# Mutation workshop: a minibinder against a polymerase beta nucleotidyltransferase domain

The target is a polymerase beta nucleotidyltransferase domain-containing protein from Paenibacillus.

Target sequence: MDARLDLDIAVDEIEKAVSPDLLLLFGSAAAGRMRADSDIDLAYYGGKPLSAYERFLLAQKLAGRLGREVDLVDLKEASTVMQMQILSEGHTLRCKDEDLDLRLRTQVYKMYAKLNEERSPVLRSIRERGSIYEA

Starting binder sequence, the first parent sequence: SEREEELLEIAEILKEELKENWEEAKEKVKEEEDGEDAKEVFNLVLNNLDVSIEILEKGGVDEEELEWIINVIILAIIFIELLKRRR

Here is the predicted structure of the unmutated complex.
Amino acid sequence: MDARLDLDIAVDEIEKAVSPDLLLLFGSAAAGRMRADSDIDLAYYGGKPLSAYERFLLAQKLAGRLGREVDLVDLKEASTVMQMQILSEGHTLRCKDEDLDLRLRTQVYKMYAKLNEERSPVLRSIRERGSIYEA
Amino acid sequence: SEREEELLEIAEILKEELKENWEEAKEKVKEEEDGEDAKEVFNLVLNNLDVSIEILEKGGVDEEELEWIINVIILAIIFIELLKRRR
């Protein structure tokens, strides 16, 4: 099976169903390890809102057409950690609006930086001193 | 250790590249709708690179500190790339 053809099929189906502003490939396929039995992990941002059930049905339709498991992520609903992983490691398959892409990444990087600050070694040291007193 | 010395060198390089790319991008960033968000990311990453360098210079970095430093380095790299797109 031609993995490039499988991706083209997936892109076309997602365009018909969602027409997103941004579509990315992530996971093992993005790392260049796509094989005939590899899962296809896709993430999108914008376009037609889908319920979780509608998104599940779209993923199952793609899996049936491609003969592979398909995971489909809406970036608007993903956790900050998941958004960061997808944007940093993923490959962009479709981008309709470069300014939107920049703004999305800036917002995600801000949220991730703030989340990571809570794990700062300085703050950890302060919290550990408090924990020692209470134990 | 050799890993800690490599990370220290990387963090020092990234700190200088972050400052340079910020200076080249900042006037355009101020004009953008998300300019304040970008400035906030810049300040957070710069401070966290400074903390990372201090930790690495002292040595004896535990696994939790190492994970945190690696996350800071990753964020610095991708934010610098984002700044380059805005210049």
């Amino acid at each position: 099976m031609d993995a490039r053809l499988d991706l083209d099929i997936a892109v076309d189906e997602i365009e018909k169903a969602v027409s997103p502003d941004l579509l990315l490939l992530f996971g093992s396929a993005a790392a260049g390890r796509m094989r005939a039995d590899s899962d296809i992990d896709l993430a999108y941002y914008g376009g037609k809102p889908l319920s979780a059930y509608e998104r599940f049905l779209l993923a199952q339709k793609l899996a049936g057409r491609l003969g592979r498991e398909v995971d489909l992520v809406d970036l608007k609903e993903a956790s900050t950690v998941m958004q960061m992983q997808i944007l940093s490691e993923g490959h962009t398959l479709r981008c309709k609006d470069e300014d939107l892409d920049l703004r999305l990444r800036t917002q995600v990087y801000k949220m991730y930086a703030k989340l990571n600050e809570e794990r700062s070694p300085v703050l950890r040291s302060i919290r550990e001193r408090g924990s020692i007193y209470e134990a | 250790s050799e890993r800690e010395e490599e990370l220290l060198e990387i963090a020092e390089i990234l700190k200088e590249e972050l400052k340079e790319n910020w200076e080249e991008a900042k006037e355009k960033v101020k004009e953008e709708e998300d300019g304040e968000d970008a400035k906030e990311v810049f300040n957070l990453v710069l401070n966290n690179l400074d903390v990372s360098i201090e930790i690495l210079e002292k040595g004896g970095v535990d696994e939790e500190e190492l994970e945190w430093i690696i996350n800071v380095i990753i964020l610095a790299i991708i934010f610098i790339e984002l700044l380059k797109r805005r210049r």

Nobody has made or tested any binder described here; the structures and the binding effects are all computed predictions.

## L44I and I74L

Problem: Two binder positions trade one greasy side chain for its isomer: L44I in helix 2 and I74L in helix 3. Size and polarity hardly change. Does the shape of the branch matter?

Solution: The candidate carrying L44I and I74L outperforms the parent sequence in silico, and both mutations are carried forward. L44 rests against target A113; I44 touches A113 and also E117. I74 makes little contact with target M84, while L74 settles firmly against it. A hydrogen bond from binder N48 to E117 disappears. The likely reason for the gain is a closer hydrophobic fit, though the two swaps cannot be separated.

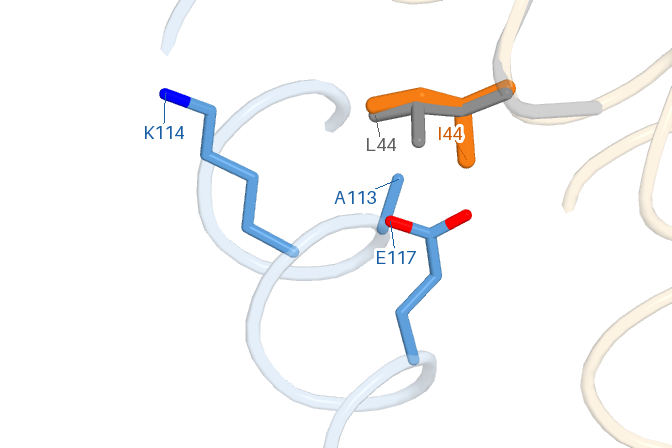
Close-up of L44I, with the old side chain in gray, the new one in orange and target residues A113, K114 and E117 in blue. Throughout, dashed lines are the polar contacts of just the one model drawn; the description keeps to bonds found in a majority of the models.

## L75N and I78Q

Problem: In helix 3, two hydrophobic residues become polar amides: L75N and I78Q. Can this face of the binder afford to lose that much grease?

Solution: It can, by this calculation: the pair L75N and I78Q scores above the parent sequence and joins it. L75 lies against target Y109, Y112 and A113. N75 still touches Y112 and A113, and its side chain now hydrogen-bonds to the backbone of Y109 and A113. Q78 keeps the contacts I78 had, with M84, S88 and Y109. Elsewhere, the side chain of binder N48 gains a hydrogen bond to the backbone of A113. The new hydrogen bonds plausibly repay the lost hydrophobicity, but the gain belongs to the pair.

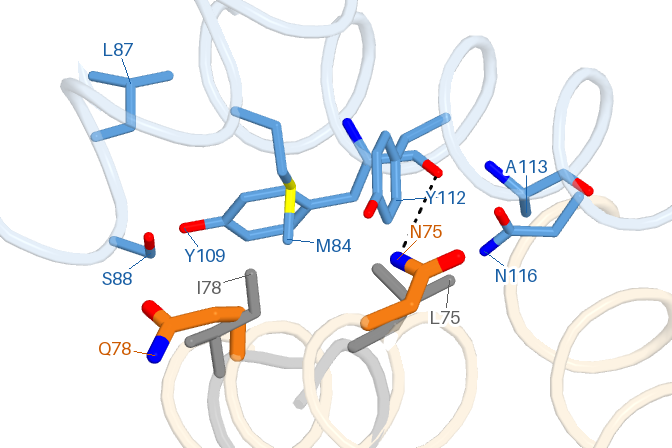
Close-up of L75N and I78Q, with target residues M84, L87, S88, Y109, Y112, A113 and N116.

## V51P and R86H

Problem: V51P puts a proline into helix 2, and R86H swaps a long charged side chain for a shorter ring near the end of helix 3. Will the binder tolerate both?

Solution: V51P with R86H is strongly disfavored by the calculation, so the parent sequence stands. There, V51 touches target V122 and R86 hydrogen-bonds to T106. The model cannot place this candidate reliably, so its new contacts are unknown. Proline is a poor fit inside a helix, which may be part of the trouble; the share due to R86H is unclear.

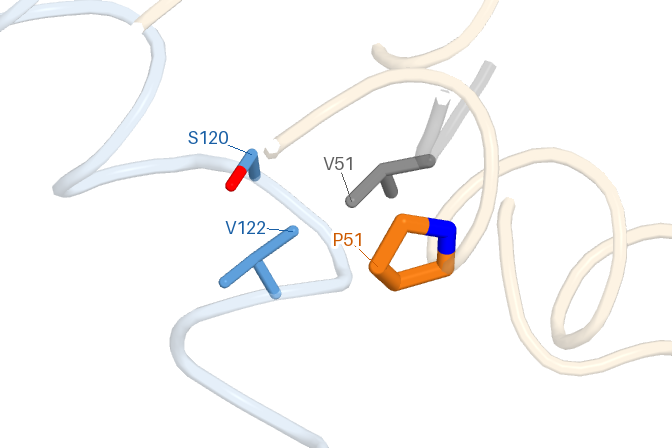
Close-up of V51P, with target residues S120 and V122.

## V51A and N75Q

Problem: V51A trims a helix 2 side chain, while N75Q keeps the amide in helix 3 but lengthens its arm. Are these small steps harmless?

Solution: Together, V51A and N75Q bring a large predicted loss, and the parent sequence is kept. V51 meets target V122; the smaller A51 has no lasting contact. Q75 still bonds to the backbone of Y109, and adds a hydrogen bond to N116 and contact with M84, but it gives up the bond to the backbone of A113. The N48 bond to that same backbone goes too. Lost bulk at position 51 may contribute, but the blame cannot be divided.

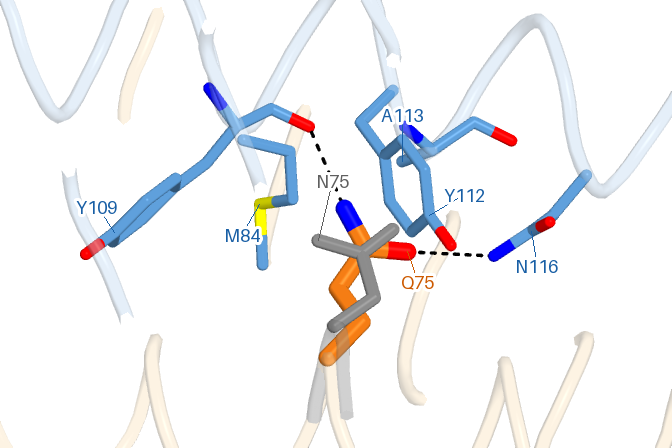
Close-up of N75Q, with target residues M84, Y109, Y112, A113 and N116.

## W68D and N75M

Problem: Both mutations are in helix 3. W68D replaces a large aromatic with a small acid, and N75M replaces an amide with a flexible hydrophobic chain. What happens when the polarity is reversed at both places?

Solution: The candidate with W68D and N75M scores far below the parent sequence, which remains in place. W68 covers target N116, R119, S120 and P121 and hydrogen-bonds to the backbone of N116. D68 keeps only a hydrogen bond to S120 and contact with V122. M75 touches Y109 and A113 but has no hydrogen bonds to offer. The whole binder shifts in the model. Aspartate is probably too small to fill the tryptophan's place, although N75M may share the cost.

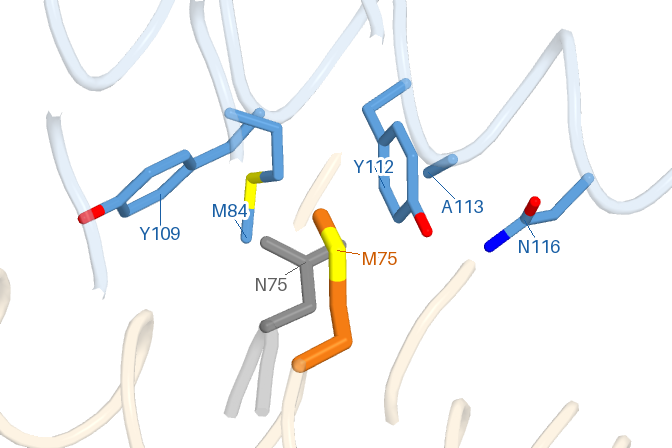
Close-up of N75M, with target residues M84, Y109, Y112, A113 and N116.

## I44E and N48R

Problem: Helix 2 receives two charges of opposite sign, I44E and N48R. The target surface has charges of its own, so could they find partners?

Solution: I44E and N48R together are expected to make a much weaker binder, and the parent sequence is unchanged. In it, I44 nestles among target A113, K114 and E117, and N48 bonds to the backbone of A113. No dependable placement emerges for the candidate. A likely cost is the placing of charge where a hydrophobic side chain had fitted, but the pair hides which mutation matters more.

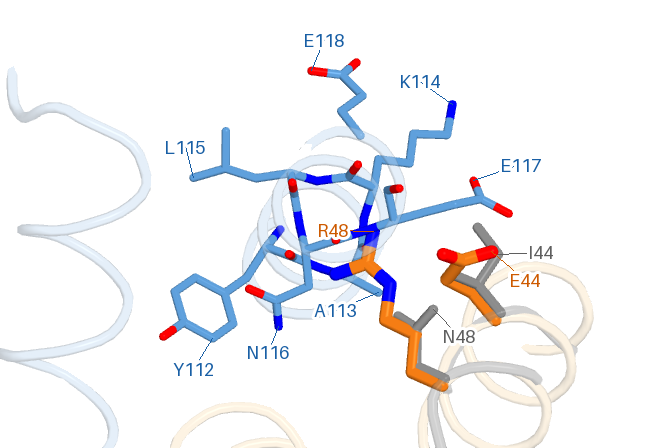
Close-up of N48R and I44E, laid onto the earlier design's pose, with target residues Y112, A113, K114, L115, N116, E117 and E118.

## D34V and Q78P

Problem: D34V removes an acid from a loop, and Q78P introduces proline in helix 3. Which matters more, a loop charge or a helix's regularity?

Solution: The question stays open, because D34V and Q78P come as a pair, and that pair underperforms the parent sequence badly in silico. D34 touches target R103 and T106 and hydrogen-bonds to T106; V34 holds no lasting contact. Q78 reaches M84, S88 and Y109, whereas P78 meets only S88. The binder also moves in the model. Valine cannot replace aspartate's hydrogen bond, and proline suits a helix poorly, so either could contribute. The parent sequence carries on.

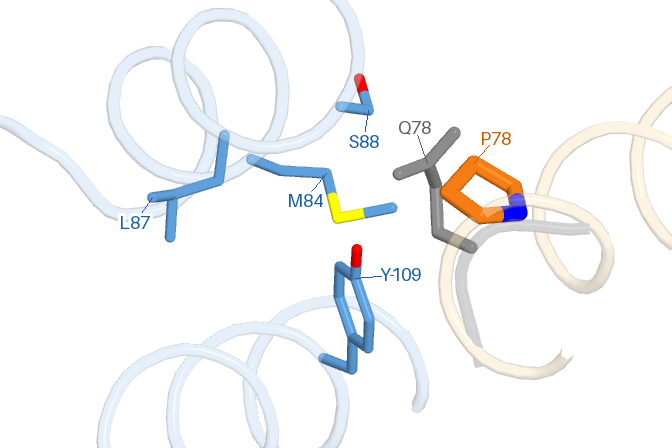
Close-up of Q78P, with target residues M84, L87, S88 and Y109.

## D62E and L74R

Problem: D62E lengthens a loop acid without changing its charge, and L74R turns a helix 3 hydrophobe into a long cation. Do they move the prediction?

Solution: Barely: D62E with L74R scores level with the parent sequence, which is therefore retained. D62 forms a salt bridge with target R124, but E62 has no steady partner. L74 sits against M84, while R74 only grazes M84, S88 and E89. The contacts look poorer without a matching penalty, and they do not explain why. One inference is that neither position is critical, unless two opposite effects cancel.

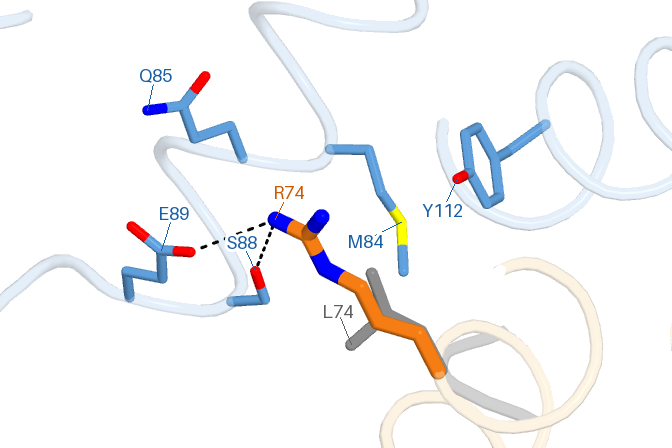
Close-up of L74R, with target residues M84, Q85, S88, E89 and Y112.

## W68Y and Q78P

Problem: W68Y keeps an aromatic ring in helix 3 but makes it smaller, and Q78P again brings proline into the same helix. Is an aromatic at 68 enough?

Solution: Not in this company: W68Y with Q78P is heavily disfavored by the calculation, and the parent sequence holds. W68 spans target N116, R119, S120 and P121 and bonds to the backbone of N116; Y68 touches V122 and L123 instead. P78 retains only Y109 of Q78's three neighbors. A new salt bridge between binder E40 and K110 does not rescue the score. Tyrosine's smaller ring may not fill the same space, but the proline could equally be responsible.

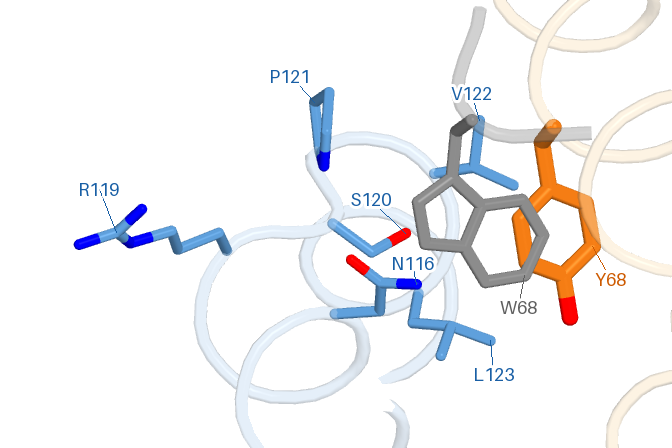
Close-up of W68Y, with target residues N116, R119, S120, P121, V122 and L123.

## E64R and N75K

Problem: Two helix 3 positions become positively charged: E64R reverses an acid, and N75K replaces an amide. How does the target's surface receive them?

Solution: The candidate with E64R and N75K carries a large predicted loss and is set aside. In the parent sequence, E64 forms a salt bridge with target R124, and N75 bonds to the backbone of Y109 and A113. The model gives no trustworthy pose for the replacement side chains. R64 would probably exchange attraction to R124 for repulsion; how much K75 adds cannot be told.

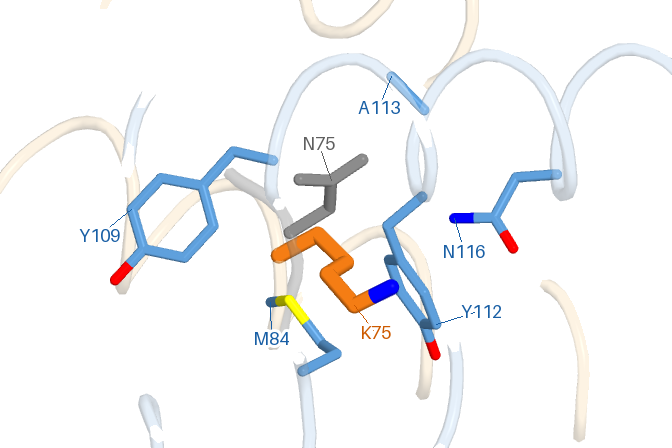
Close-up of N75K, laid onto the earlier design's pose, with target residues M84, Y109, Y112, A113 and N116.

## I44F and N48Y

Problem: Helix 2 gains two aromatic rings, I44F and N48Y. Does more surface mean better binding?

Solution: Not here. I44F plus N48Y falls far below the parent sequence, which stays. F44 touches the same target residues as I44: A113, K114 and E117. Y48 keeps the bond to the backbone of A113 and adds one to E117, along with contacts to N116 and L123. Farther along, however, V51 loses V122, I55 loses P121 and E64 loses its salt bridge with R124. The added bulk may push the rest of the interface out of register.

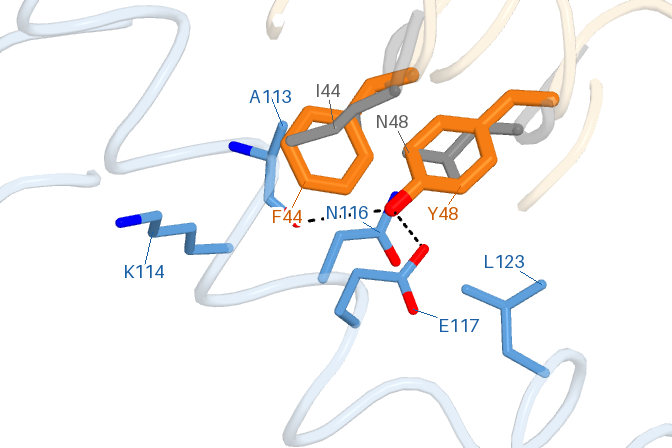
Close-up of N48Y and I44F, with target residues A113, K114, N116, E117 and L123.

## I44R and N48I

Problem: I44R and N48I put a cation where helix 2 had a hydrophobe and a hydrophobe where it had an amide. Can the two roles trade places?

Solution: The calculation expects a much weaker binder from I44R and N48I, so the parent sequence continues. I44 has contacts with target A113, K114 and E117, and N48 bonds to the backbone of A113. The candidate's own pose is too uncertain to read. Isoleucine's side chain cannot make N48's hydrogen bond, a plausible part of the loss alongside the charge at 44.

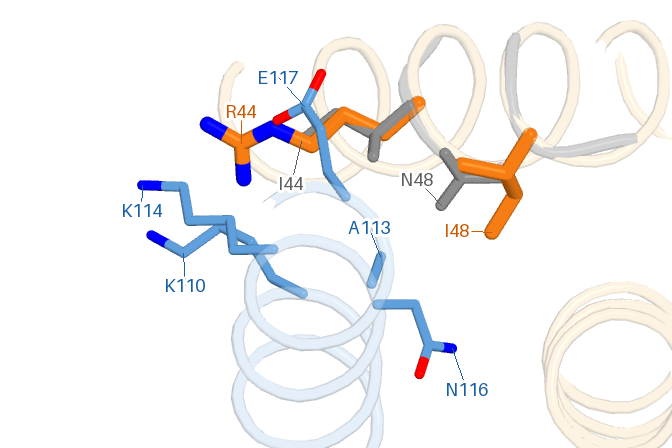
Close-up of I44R and N48I, laid onto the earlier design's pose, with target residues K110, A113, K114, N116 and E117.

## I44P and L82V

Problem: I44P places proline in helix 2, and L82V shortens a hydrophobe in helix 3. Does staying nonpolar suffice?

Solution: I44P and L82V together score far under the parent sequence and are not adopted. L82 sits among target L102, R105, T106 and Y109, while I44 holds A113, K114 and E117. With no reliable model of the candidate, its contacts remain unknown. Proline's poor fit in a helix is a reasonable suspect, and valine's smaller size may also matter.

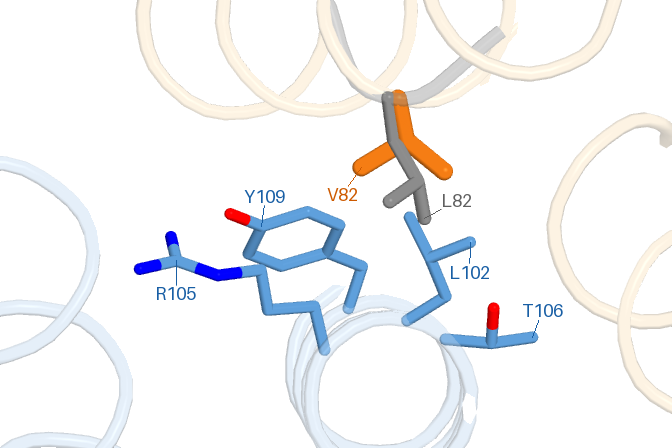
Close-up of L82V, laid onto the earlier design's pose, with target residues L102, R105, T106 and Y109.

## N48E and Q78F

Problem: N48E adds an acid to helix 2, and Q78F exchanges a helix 3 amide for an aromatic ring. Could one gain offset a loss from the other?

Solution: No such balance appears: N48E with Q78F sits far below the parent sequence, which persists. N48 bonds to the backbone of target A113; E48 bonds to the backbone of E117 instead. F78 keeps S88 and Y109 but loses M84, and binder L74 loses M84 as well. The acid's closeness to E117, itself negative, may be unfavorable, though F78 could be at fault too.

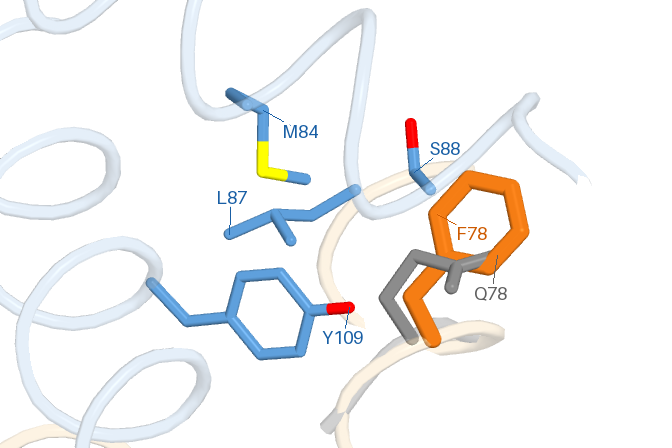
Close-up of Q78F, with target residues M84, L87, S88 and Y109.

## D37E and L82Y

Problem: D37E extends a helix 2 acid, and L82Y swaps a helix 3 hydrophobe for a larger ring with a hydroxyl. Will the contacts survive?

Solution: Most survive, yet D37E with L82Y is a far weaker binder by prediction, and the parent sequence is kept. E37 preserves the salt bridge with target K110. Y82 gains a hydrogen bond to T106 and keeps L102 and Y109, but loses R105. Binder R85 also loses its salt bridge with E98. These modest changes do not fully explain so large a drop; tyrosine's extra size is only a possible cause.

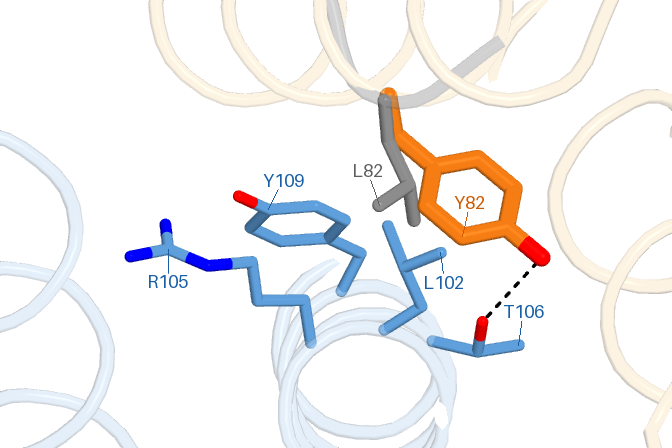
Close-up of L82Y, with target residues L102, R105, T106 and Y109.

## I44D and L74Y

Problem: I44D brings a short acid to helix 2, and L74Y brings a polar-edged aromatic to helix 3. How do these two sites respond?

Solution: Poorly, as a pair: I44D and L74Y underperform the parent sequence by a wide margin in silico, and it remains the reference. There, I44 touches target A113, K114 and E117, and L74 touches M84. No credible placement is available for D44 or Y74. Losing a hydrophobic side chain at 44 is a likely contributor; the effect of Y74 is unresolved.

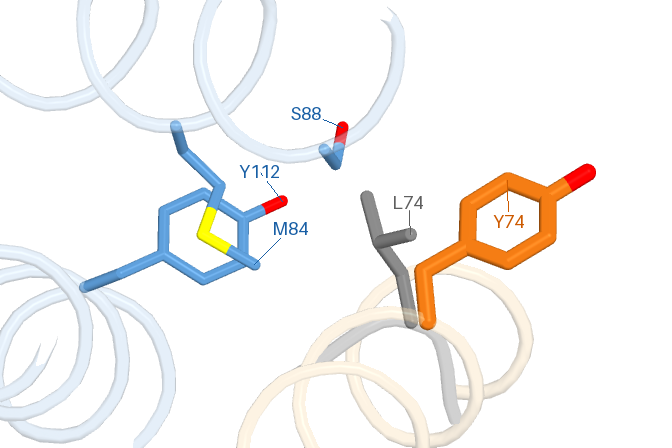
Close-up of L74Y, laid onto the earlier design's pose, with target residues M84, S88 and Y112.

## E65D and V72T

Problem: Both helix 3 mutations are gentle. E65D shortens an acid, and V72T adds a hydroxyl at nearly unchanged size. Is gentle also neutral?

Solution: Not quite: E65D and V72T produce a plain predicted loss, smaller than a collapse, and the parent sequence is retained. D65 still touches target P121 and even gains a salt bridge with R124. T72, like V72, only brushes N116. The one recorded loss is N48's hydrogen bond to the backbone of A113, which may matter, but the contacts leave the result largely unexplained.

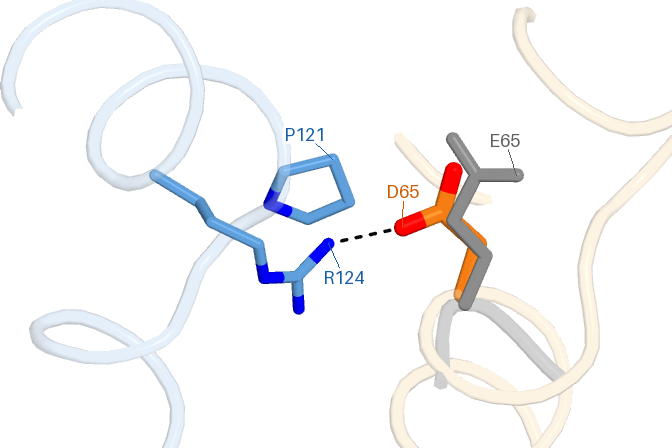
Close-up of E65D, with target residues P121 and R124.

## The overall best

The best candidate is the parent sequence carrying L44I, I74L, L75N and I78Q. It scores far above the starting design, and its interface is predicted with confidence.

Final binder sequence: SEREEELLEIAEILKEELKENWEEAKEKVKEEEDGEDAKEVFNIVLNNLDVSIEILEKGGVDEEELEWIINVILNAIQFIELLKRRR

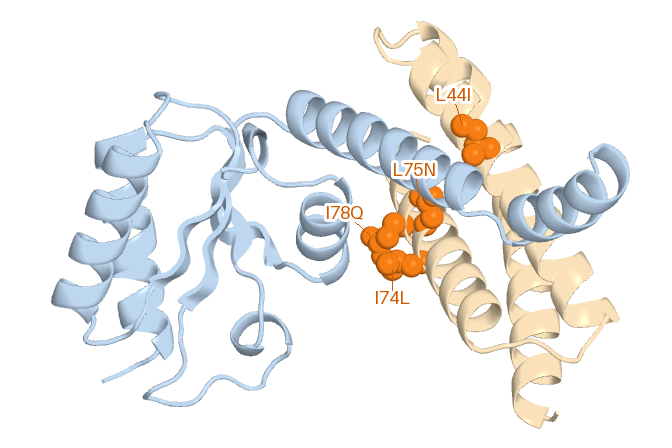
The whole final complex, with the target in pale blue, the binder in pale orange and the side chains that differ from the start as orange spheres.

## What this target wants from a binder

Every candidate combines two mutations, so these lessons are what the predictions favor, not proven effects of single residues.

In helix 2, the predictions favor isoleucine at 44, against target A113, K114 and E117. Candidates with acid, arginine, proline or phenylalanine there all fall far behind, always with a partner mutation. Asparagine at 48, bonded to the backbone of A113, is also worth keeping: arginine, tyrosine, isoleucine and glutamate appear only in losing pairs. V51 offers a modest hydrophobic contact with V122, and both alanine and proline there accompany large losses.

In helix 3, W68 supplies a broad aromatic surface over N116 to P121, which neither aspartate nor tyrosine reproduces. N75 combines a compact size with hydrogen bonds to the backbone of Y109 and A113; glutamine, methionine and lysine all appear in poorer candidates. Glutamine is favored at 78, beside M84, S88 and Y109, over proline or phenylalanine. Leucine at 82 suits the pocket formed by L102, R105, T106 and Y109 better than valine or tyrosine seem to, again with paired partners. Position 74 looks more forgiving, since arginine there, alongside D62E, leaves the score level.

Acids suit the target's basic patches: D37 faces K110, E40 faces K114, and E64 faces R124. Reversing the charge at 64 is a poor bet, though it was tried only with N75K. The loop acid D34, which bonds to T106, also merits keeping, while D62 appears less demanding.

Avoid proline within the helices, charge at 44 and extra bulk at 48. Above all, do not judge a mutation by its contact list alone: several candidates keep or gain contacts and still score worse.